Minibinder variants against leucyl/phenylalanyl-tRNA--protein transferase

The target was leucyl/phenylalanyl-tRNA--protein transferase from Neisseria meningitidis serogroup B.

Target sequence: MRIPLLAPDNYAFPDPAYALARCDGLVGVSGDLDAGRLLEAYRNGVFPWFSRDGWFFWYAVGPRAVVFPDRLHIPRSLAKTLRNGSYRVAVNGCFAEVVAHCAAAARPNQDGTWIAPEFQTAYLKLHEMGYAHSFECHYPDESGETRLAGGFYGVQIGRVFYGESMFALQPDASKIAFACAVPFLADLGVELIDCQQDTEHMRRFGSELLPFADFAERLRMLNAVPLKEEIGRREVACKGL

Starting binder sequence: MEKRIFRFRLTLINEKGEELLIETIEIDVDLIPPEVTAADAAVIAVNLFAQKSQNYFKRKGELEKLKNVKIRAERLN

This is the structural model for those sequences.
């Protein structure tokens, strides 16, 4: 396999087609990781998978797992929890905490270096720029005060939301956050939720596989179209799903 | 002009000296400043091969085969 080393200060990525055919999806390696590199990666269907020794490894996945908001599936048991449970969902209430929890959960046995501090700093910068967003599920405690129970974060560019990572401190909390987030994002005009890899967790929500070329074409069209309004920081209505 | 490329043969070796995986990895440095050395490229190739080896045996349910393994990197050019 032949792997390009990416130039610093030039955020461009090679066409992922060679990487998918010949390099197990490894598009390139950089010595840098910052907000500009991440945005360019997302626009091209590329994401960082791991880092080691100051090198960052950038991947594409094909076929690509996605959720179309109008085809979201809510499992029957989760639908019951959404109707009957005590919870609150918010967007951008505690982004830094969500990223930190996701980082702590991702590698309990240290299979790699995905949770490197450089990643957290870059996503915090994307949040400040208005590109990265968190969804938080809170449960009431015994005193009736709400406590963070789970959530996820991702990146929004145009009418695409790229799911990045999720965590759950309590049962169902990340699933509740996702199930409430998708209709909320759809109401703002999001047409595609990127799930990257095919997982059973996302299949239960009705994820589908797209050939990478079809996924990349959708990105080009949808990244150029703004949302109806900014995502902002607010409570997310989940009743009546 | 030829592109500036570092070529490595990576070999995963168990404690018995058996070769478990072998791969050729090329690091293309044509687009970056010349201060990036063959040693820098070797570090990248080794880290990539280590990650690929972990993924390979994890998918097979055979992670125990990675106990006490070594990676040999040989520059080919």
């Amino acid at each position: 396999m032949r792997i390009p080393l990416l130039a610093p200060d030039n955020y461009a990525f090679p066409d992922p087609a060679y990487a998918l055919a010949r390099c197990d999806g490894l598009v390139g390696v950089s010595g840098d990781l910052d907000a500009g590199r991440l945005l360019e990666a997302y626009r091209n269907g590329v994401f960082p998978w791991f880092s080691r020794d100051g090198w960052f490894f950038w991947y594409a996945v094909g076929p690509r797992a996605v959720v179309f908001p109008d085809r979201l599936h809510i499992p029957r048991s989760l639908a019951k929890t959404l109707r009957n449970g005590s919870y609150r969902v918010a967007v951008n209430g505690c982004f830094a905490e969500v990223v930190a929890h996701c980082a702590a959960a991702a590698r309990p046995n240290q299979d790699g270096t995905w949770i490197a501090p450089e990643f957290q700093t870059a996503y915090l910068k994307l949040h400040e720029m208005g590109y990265a967003h968190s969804f938080e599920c809170h449960y009431p405690d015994e005193s009736g005060e709400t406590r963070l129970a789970g959530g996820f974060y991702g990146v929004q560019i145009g009418r695409v939301f790229y799911g990045e990572s999720m965590f759950a401190l309590q049962p169902d909390a990340s699933k509740i956050a996702f199930a409430c987030a998708v209709p909320f994002l759809a109401d703002l005009g999001v047409e595609l939720i990127d799930c990257q890899q095919d997982t059973e967790h996302m299949r239960r929500f009705g994820s589908e596989l797209l050939p990478f070329a079809d996924f990349a074409e959708r990105l080009r069209m949808l990244n150029a179209v703004p949302l109806k309004e900014e995502i902002g920081r607010r409570e997310v209505a989940c009743k009546g799903l | 002009m030829e592109k500036r490329i570092f070529r490595f043969r990576l070999t995963l070796i168990n404690e018995k000296g058996e070769e478990l995986l072998i791969e050729t990895i090329e690091i293309d440095v044509d687009l970056i400043p010349p201060e990036v050395t063959a040693a820098d490229a070797a570090v990248i190739a080794v880290n990539l091969f280590a990650q690929k080896s972990q993924n390979y045996f994890k998918r097979k349910g055979e992670l125990e085969k990675l106990k006490n393994v070594k990676i040999r990197a040989e520059r080919l050019n």

All structures and binding changes described here were predicted by computation, and none was measured.

1. Judged against the starting design, Leu48→Val conferred improved predicted binding. In the binder's first helix, Leu48 had rested against target Ile3 and Leu26, whereas valine touched Leu26 and Phe57. Binder Ile25 and Ile27 gained contact with target Met1 and Ile3, respectively, and binder Asn47 replaced Ile44 against target Phe57. A shorter, β-branched side chain may have let the neighbouring strand settle closer to the target. This variant became the parent sequence, the best design so far and the base for further mutation.

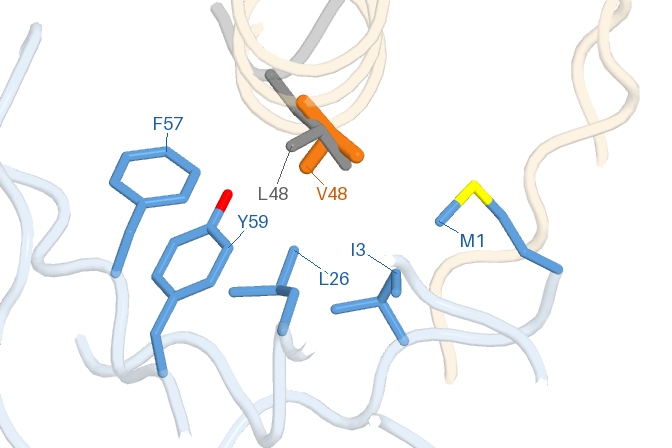
Leu48→Val, with the old side chain in gray, the new one in orange, and target Met1, Ile3, Leu26, Phe57 and Tyr59 in blue. The close-ups each come from a single predicted structure, whose polar contacts are dashed; the discussion ignores those that don't recur across predictions.

2. With Glu23→Pro, the modelled complex seemed about as tightly bound as the parent's. Glu23, in the binder's second strand, had only grazed target Met1, and proline made no lasting contact. Binder Lys3 came near the similarly charged target Arg2 at no evident cost. Position 23 appeared to contribute little to the interface, and the parent sequence was kept.

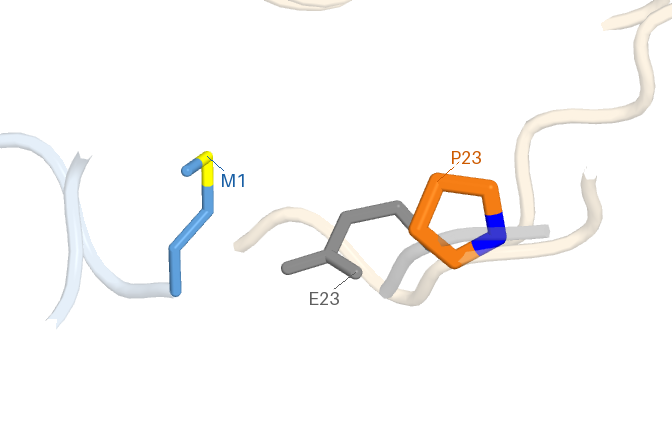
Glu23→Pro beside target Met1.

3. Introducing Pro33→Met into the binder increased its predicted affinity. The proline, in a loop, had made no stable contact with the target, while methionine lay along target Leu5, Leu6, Ala7 and Pro8. Binder Asp28 also gained a salt bridge to target Arg2, and binder Ile32 left target Leu5. A flexible nonpolar side chain plausibly suited this hydrophobic stretch, although freeing the loop from proline's backbone constraint could also have helped. The mutation was carried forward.

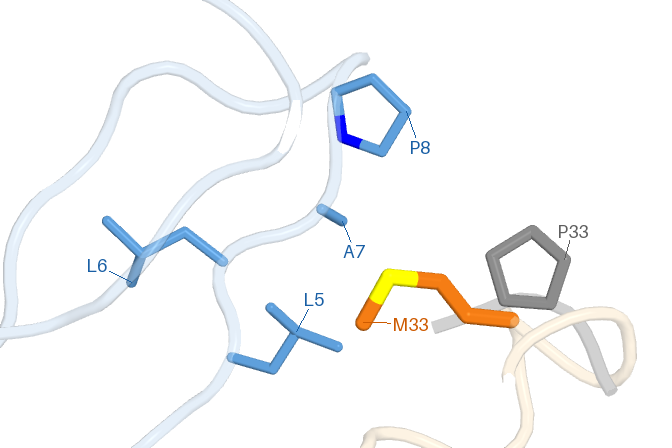
Pro33→Met with target Leu5, Leu6, Ala7 and Pro8.

4. The change was Ile5→Tyr, and the binder's computed hold on the target was neither tighter nor looser. In the parent sequence, Ile5 on the first strand just brushed target Arg2, and the larger tyrosine found no consistent partner. Small shifts elsewhere included binder Ile32 meeting target Ala7 and binder Asp28 losing its packing against target Arg2. The mutation was not retained.

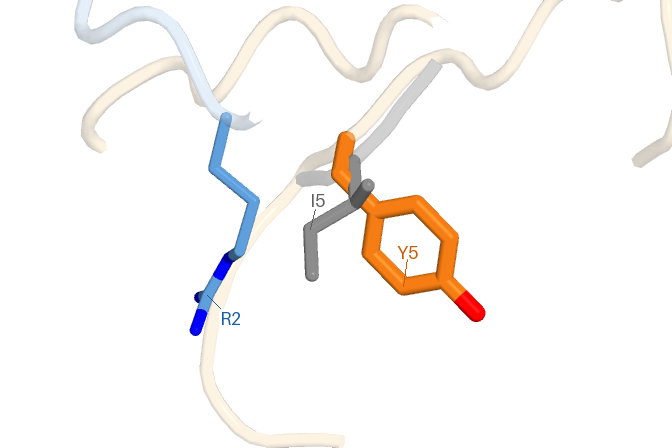
Ile5→Tyr near target Arg2.

5. Relative to the parent sequence, Asn47→Gln diminished predicted binding. On the binder's helix, Asn47 had leaned on target Arg52 and Phe57 and formed a hydrogen bond with Asp53. Glutamine, one methylene longer, kept the packing but not the bond. The salt bridge from binder Asp28 to target Arg2 and the contact of binder Val48 with target Met1 also disappeared, while binder Gln51 and Gln54 gained hydrogen bonds to target Thr113 and Asp111. With so much shifting, no single loss could be blamed. Asn47 stayed.

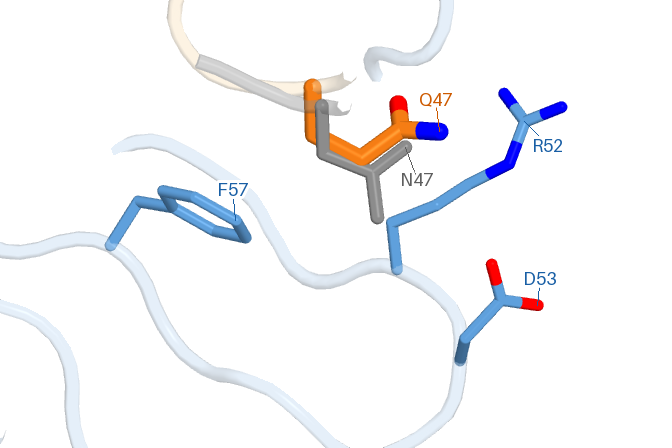
Asn47→Gln with target Arg52, Asp53 and Phe57.

6. With Lys52→Val, the complex seemed slightly more tightly bound in the prediction. Lys52, on the helix, had touched target Met1 and formed a salt bridge with target Asp24. Valine kept only the Met1 contact, and binder Val48 drew away from Met1. No new contact explained the gain, but a compact hydrophobic group may have suited the methionine better, and exposed salt bridges are often worth little. Val52 joined the parent sequence.

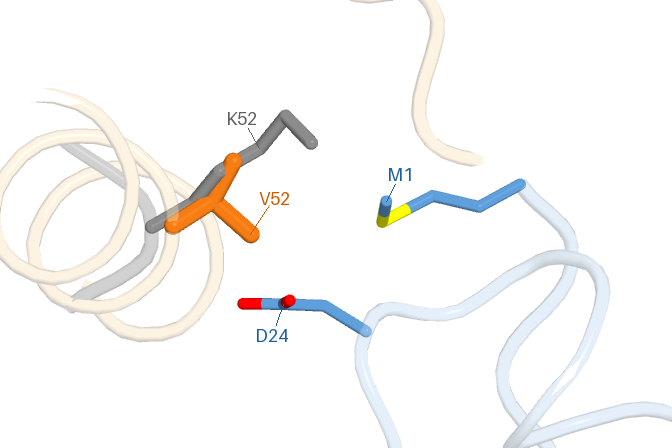
Lys52→Val beside target Met1 and Asp24.

7. Introducing Val48→Thr left the binder's expected affinity essentially unchanged. Threonine has nearly the shape of valine, with a hydroxyl replacing one methyl, and it stayed against target Leu26 while losing Phe57. Target Arg2 gained packing from binder Ile5 and lost its salt bridge with binder Glu26. Small size and branching seemed to matter more here than a wholly nonpolar surface. The parent sequence was not replaced.

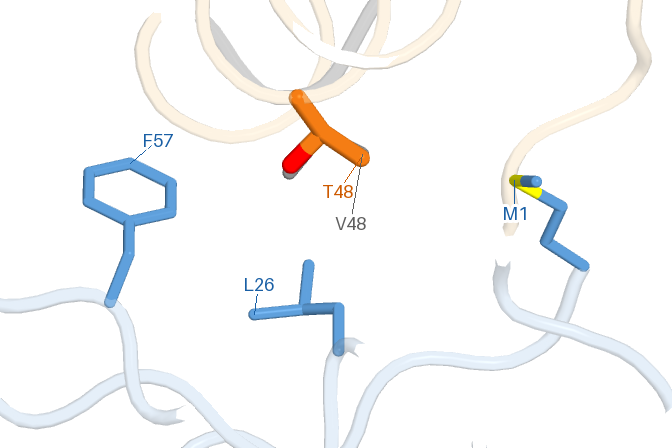
Val48→Thr with target Met1, Leu26 and Phe57.

8. This round combined Asp28→Glu with Val48→Thr, and the predicted hold on the target was slightly tighter. Like the aspartate, Glu28 in the second strand lay against target Arg2 and made backbone hydrogen bonds with target Ile3 and Leu5. It also formed a salt bridge with Arg2, which Asp28 lacked in the model of this parent. Thr48 again kept target Leu26 and lost Phe57. Since Thr48 alone had been neutral on the same parent, the small gain probably came from glutamate's longer reach toward the arginine. Both mutations were carried forward.

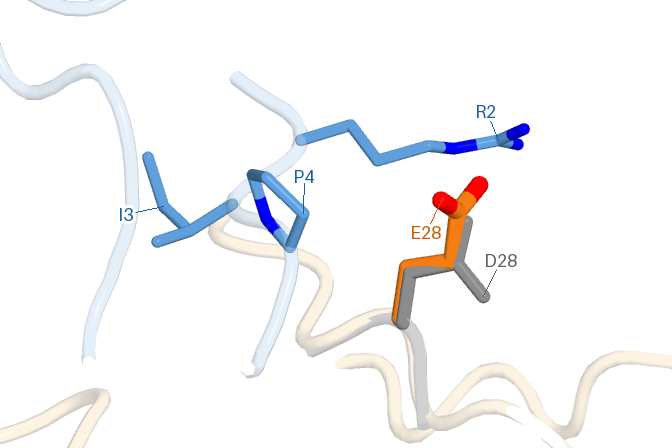
Asp28→Glu with target Arg2, Ile3 and Pro4.

9. Judged against the new parent sequence, Ile32→Leu conferred no real change in predicted binding. Ile32, in the binder's loop, had touched target Ala7, whereas leucine had no persistent contact, and neighbouring Met33 lost target Leu6. These loop contacts appeared to be dispensable. Ile32 was kept.

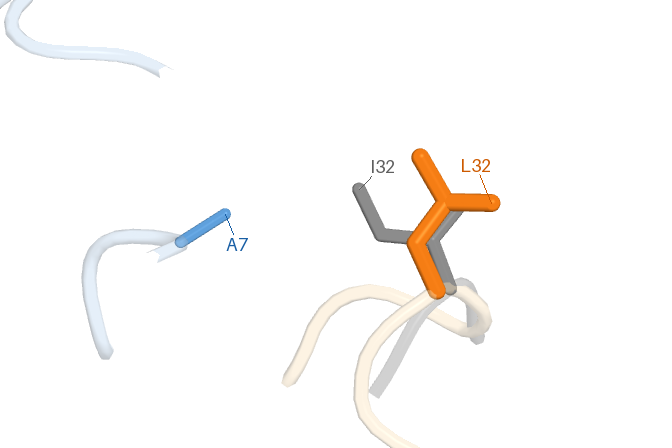
Ile32→Leu near target Ala7.

10. With Val43→Asn, the modelled complex seemed just as tightly bound. Val43, on the helix, had sat against target Asp53, and asparagine formed a hydrogen bond with it instead. Binder Asn47 lost its own bond to Asp53, so the carboxylate may simply have exchanged one donor for another. The parent sequence stood.

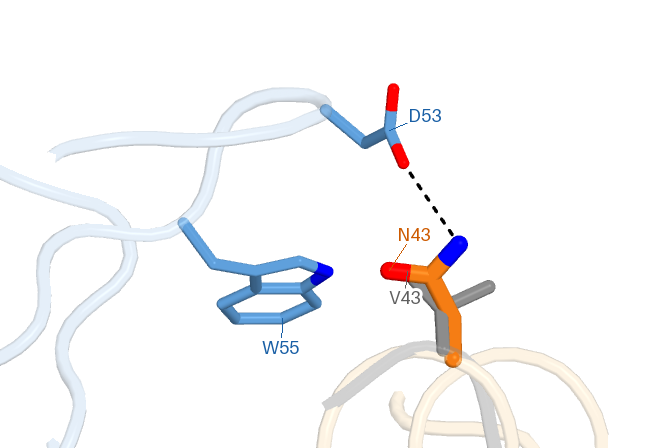
Val43→Asn with target Asp53 and Trp55.

11. Introducing Asn47→Gln into the current parent sequence left its predicted affinity about the same. As in round 5, glutamine stayed against target Arg52 and Phe57 and gave up the hydrogen bond to Asp53. This time binder Ile44, Thr48 and Asn55 gained packing with target Phe57, Ile3 and Asp24, respectively, while binder Gln51 lost target Phe50. The mutation's cost apparently depended on the surrounding sequence, which now included Glu28, Thr48 and Val52. It was not adopted.

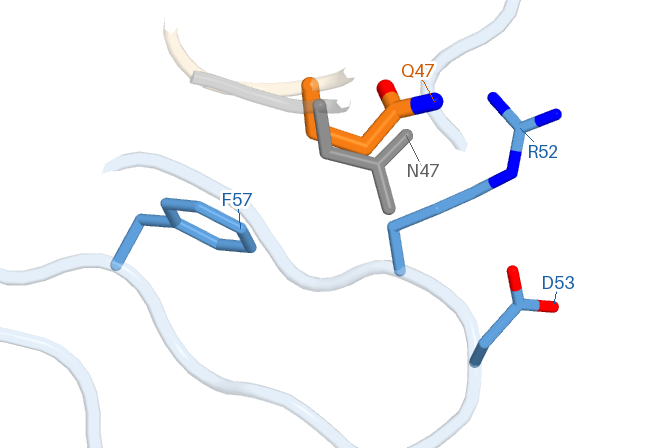
Asn47→Gln beside target Arg52, Asp53 and Phe57.

12. The mutation was Glu26→Ile, and the modelled grip on the target neither tightened nor loosened. Glu26, in the second strand, had made backbone hydrogen bonds with target Met1 and Ile3, and had both packed and paired its charge with Arg2. Isoleucine preserved everything but the salt bridge, and binder Glu23 gained contact with target Met1. This suggested that the backbone mattered more than the charge at position 26. Glu26 remained.

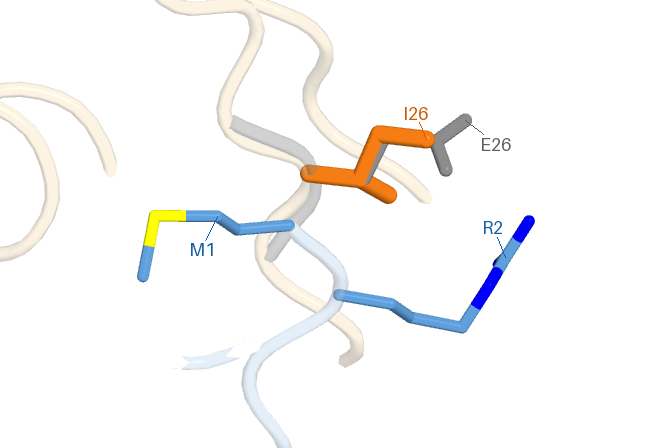
Glu26→Ile with target Met1 and Arg2.

13. Compared with the parent sequence, Glu26→Gln made no appreciable difference to computed binding. The neutral amide kept the same backbone bonds and the packing against target Arg2, but the arginine lost its salt bridges to both binder positions 26 and 28. Binder Gln54 picked up a contact with target Asn109. That both bridges could go without penalty argued against giving the one in round 8 much weight. The mutation was set aside.

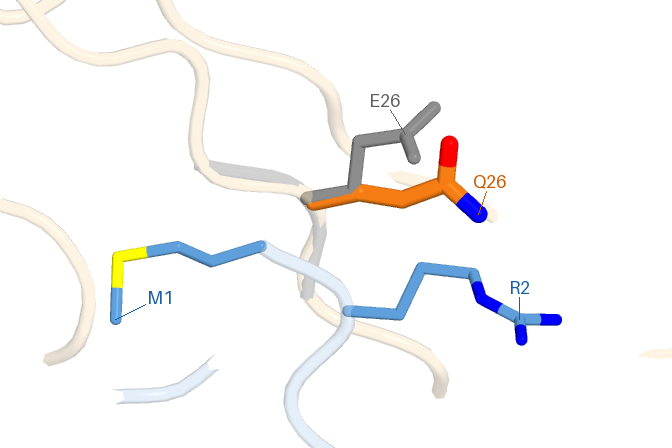
Glu26→Gln beside target Met1 and Arg2.

14. With Thr24→Ile and Met33→Leu together, the predicted complex seemed as tightly bound as before. Binder position 24, in the second strand, kept its backbone hydrogen bond to target Met1. Leu33 reached only Ala7 of the target stretch from Leu5 to Pro8 that methionine had covered, and binder Ile44 lost target Leu5. Either methionine's full reach was unnecessary or the two mutations offset each other, as neither was tried alone. Neither was carried forward.

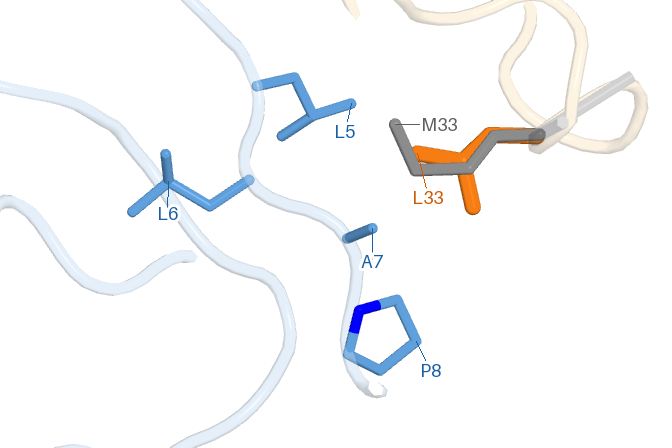
Met33→Leu with target Leu5, Leu6, Ala7 and Pro8.

15. Introducing Asn55→Lys left the binder's computed affinity roughly where it was. Asn55, on the helix, had formed a hydrogen bond with target Asp24. Lysine bonded to that residue's backbone without forming a salt bridge, and binder Arg59 lost its own bridge to Asp24. An extra positive charge near this acidic residue thus brought no apparent benefit, and Asn55 was retained.

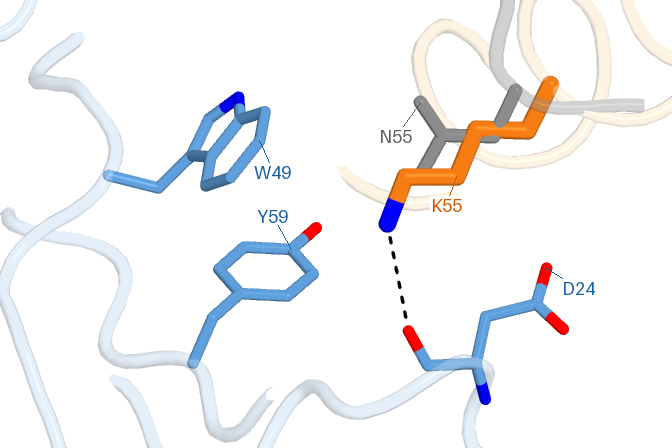
Asn55→Lys with target Asp24, Trp49 and Tyr59.

16. The change was Ile44→Leu, and the binder's predicted hold on the target was looser. From the helix, Ile44 had fitted against a hydrophobic patch formed by target Leu5, Val29 and Trp55. Leucine no longer reached target Val29, while binder Ile27 lost target Ile3 and binder Asp40 lost target Trp55. The two isomers are similarly hydrophobic, so shape was the likely cause: moving the branch away from the β-carbon may have disturbed the surrounding fit. The parent sequence kept Ile44.

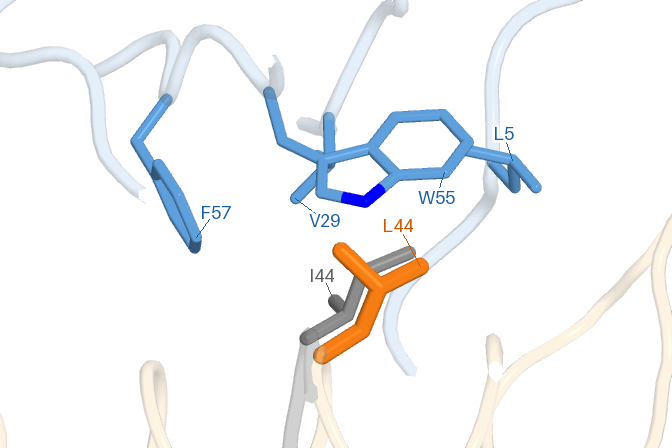
Ile44→Leu with target Leu5, Val29, Trp55 and Phe57.

17. Against the parent sequence, Asn47→Trp conferred no clear change in predicted binding. Tryptophan reproduced the asparagine's packing with target Arg52 and Phe57 and its hydrogen bond to Asp53, consistent with an indole also being a donor. Binder Asn55 gained packing against target Asp24. The site seemed to have room for a large ring without rewarding it, and the mutation was not kept.

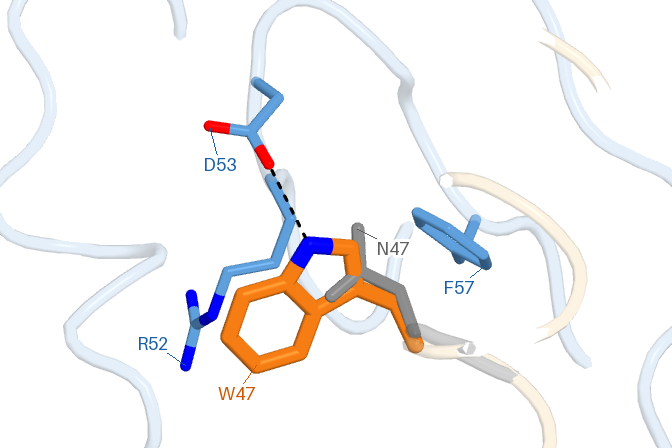
Asn47→Trp with target Arg52, Asp53 and Phe57.

18. With Ile32→Ser and Asn47→His, the modelled complex seemed no more or less tightly bound. The small, polar serine gave up the loop's contact with target Ala7, as leucine had in round 9. On the helix, histidine maintained the contacts with target Arg52 and Phe57 and the hydrogen bond to Asp53. The result agreed with earlier tolerance at both positions, though the two effects could not be separated. The parent sequence was unchanged.

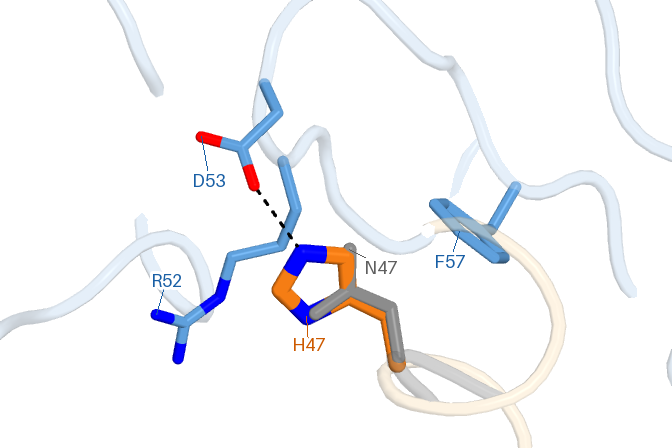
Asn47→His beside target Arg52, Asp53 and Phe57.

19. Introducing Ile44→Val left the expected affinity about the same. Although one carbon smaller, valine still touched target Leu5, Val29 and Trp55, and the only loss was between binder Met33 and target Leu5. Set beside the leucine of round 16, this suggested that β-branching counted for more than volume at this helix position. Ile44 stayed in place.

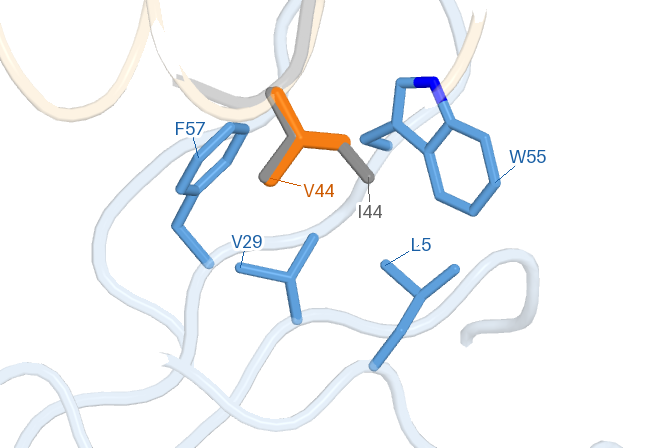
Ile44→Val with target Leu5, Val29, Trp55 and Phe57.

The best design overall was the one from round 8, which differed from the start by Asp28→Glu, Pro33→Met, Leu48→Thr and Lys52→Val. It was predicted to bind far better than the starting design, and its interface was modelled with confidence.

Final binder sequence: MEKRIFRFRLTLINEKGEELLIETIEIEVDLIMPEVTAADAAVIAVNTFAQVSQNYFKRKGELEKLKNVKIRAERLN

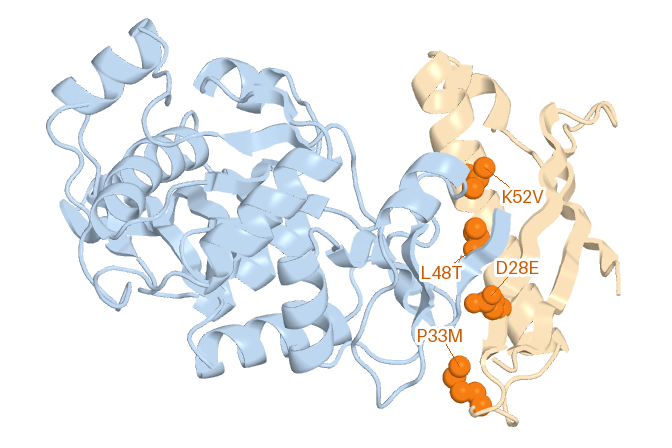
The whole final complex, with the target in pale blue, the binder in pale orange and the side chains that differ from the start as orange spheres.

The predictions favored a binder that paired a strand with the target's N-terminus and laid a helix over the adjoining sheet. Binder positions 24, 26 and 28 supplied backbone hydrogen bonds to target Met1, Ile3 and Leu5, and the nonpolar binder residues Ile25, Ile27 and Val29 packed against those same residues. Glutamate at position 28 appeared mildly preferable to aspartate, but salt bridges to target Arg2 were not essential, and position 26 accepted neutral side chains. In the following loop, methionine was favored over proline at position 33, facing target Leu5 to Pro8. Leucine was tolerated there in a double mutant, and position 32 mattered little.

On the helix, the predictions favored compact, β-branched side chains: isoleucine or valine at 44 against target Leu5, Val29 and Trp55, valine or threonine at 48 against target Leu26, and, by a slight margin, valine over lysine at 52 against target Met1. Position 47 accepted asparagine, tryptophan or, in a double mutant, histidine, each packing with target Arg52 and Phe57 and bonding to Asp53. Other polar partners for target Asp53 and Asp24, placed at binder positions 43 and 55, added nothing. The choices to avoid were leucine at 44 or 48, proline at 33, and glutamine at 47, which weakened predicted binding in one background and offered no gain in another.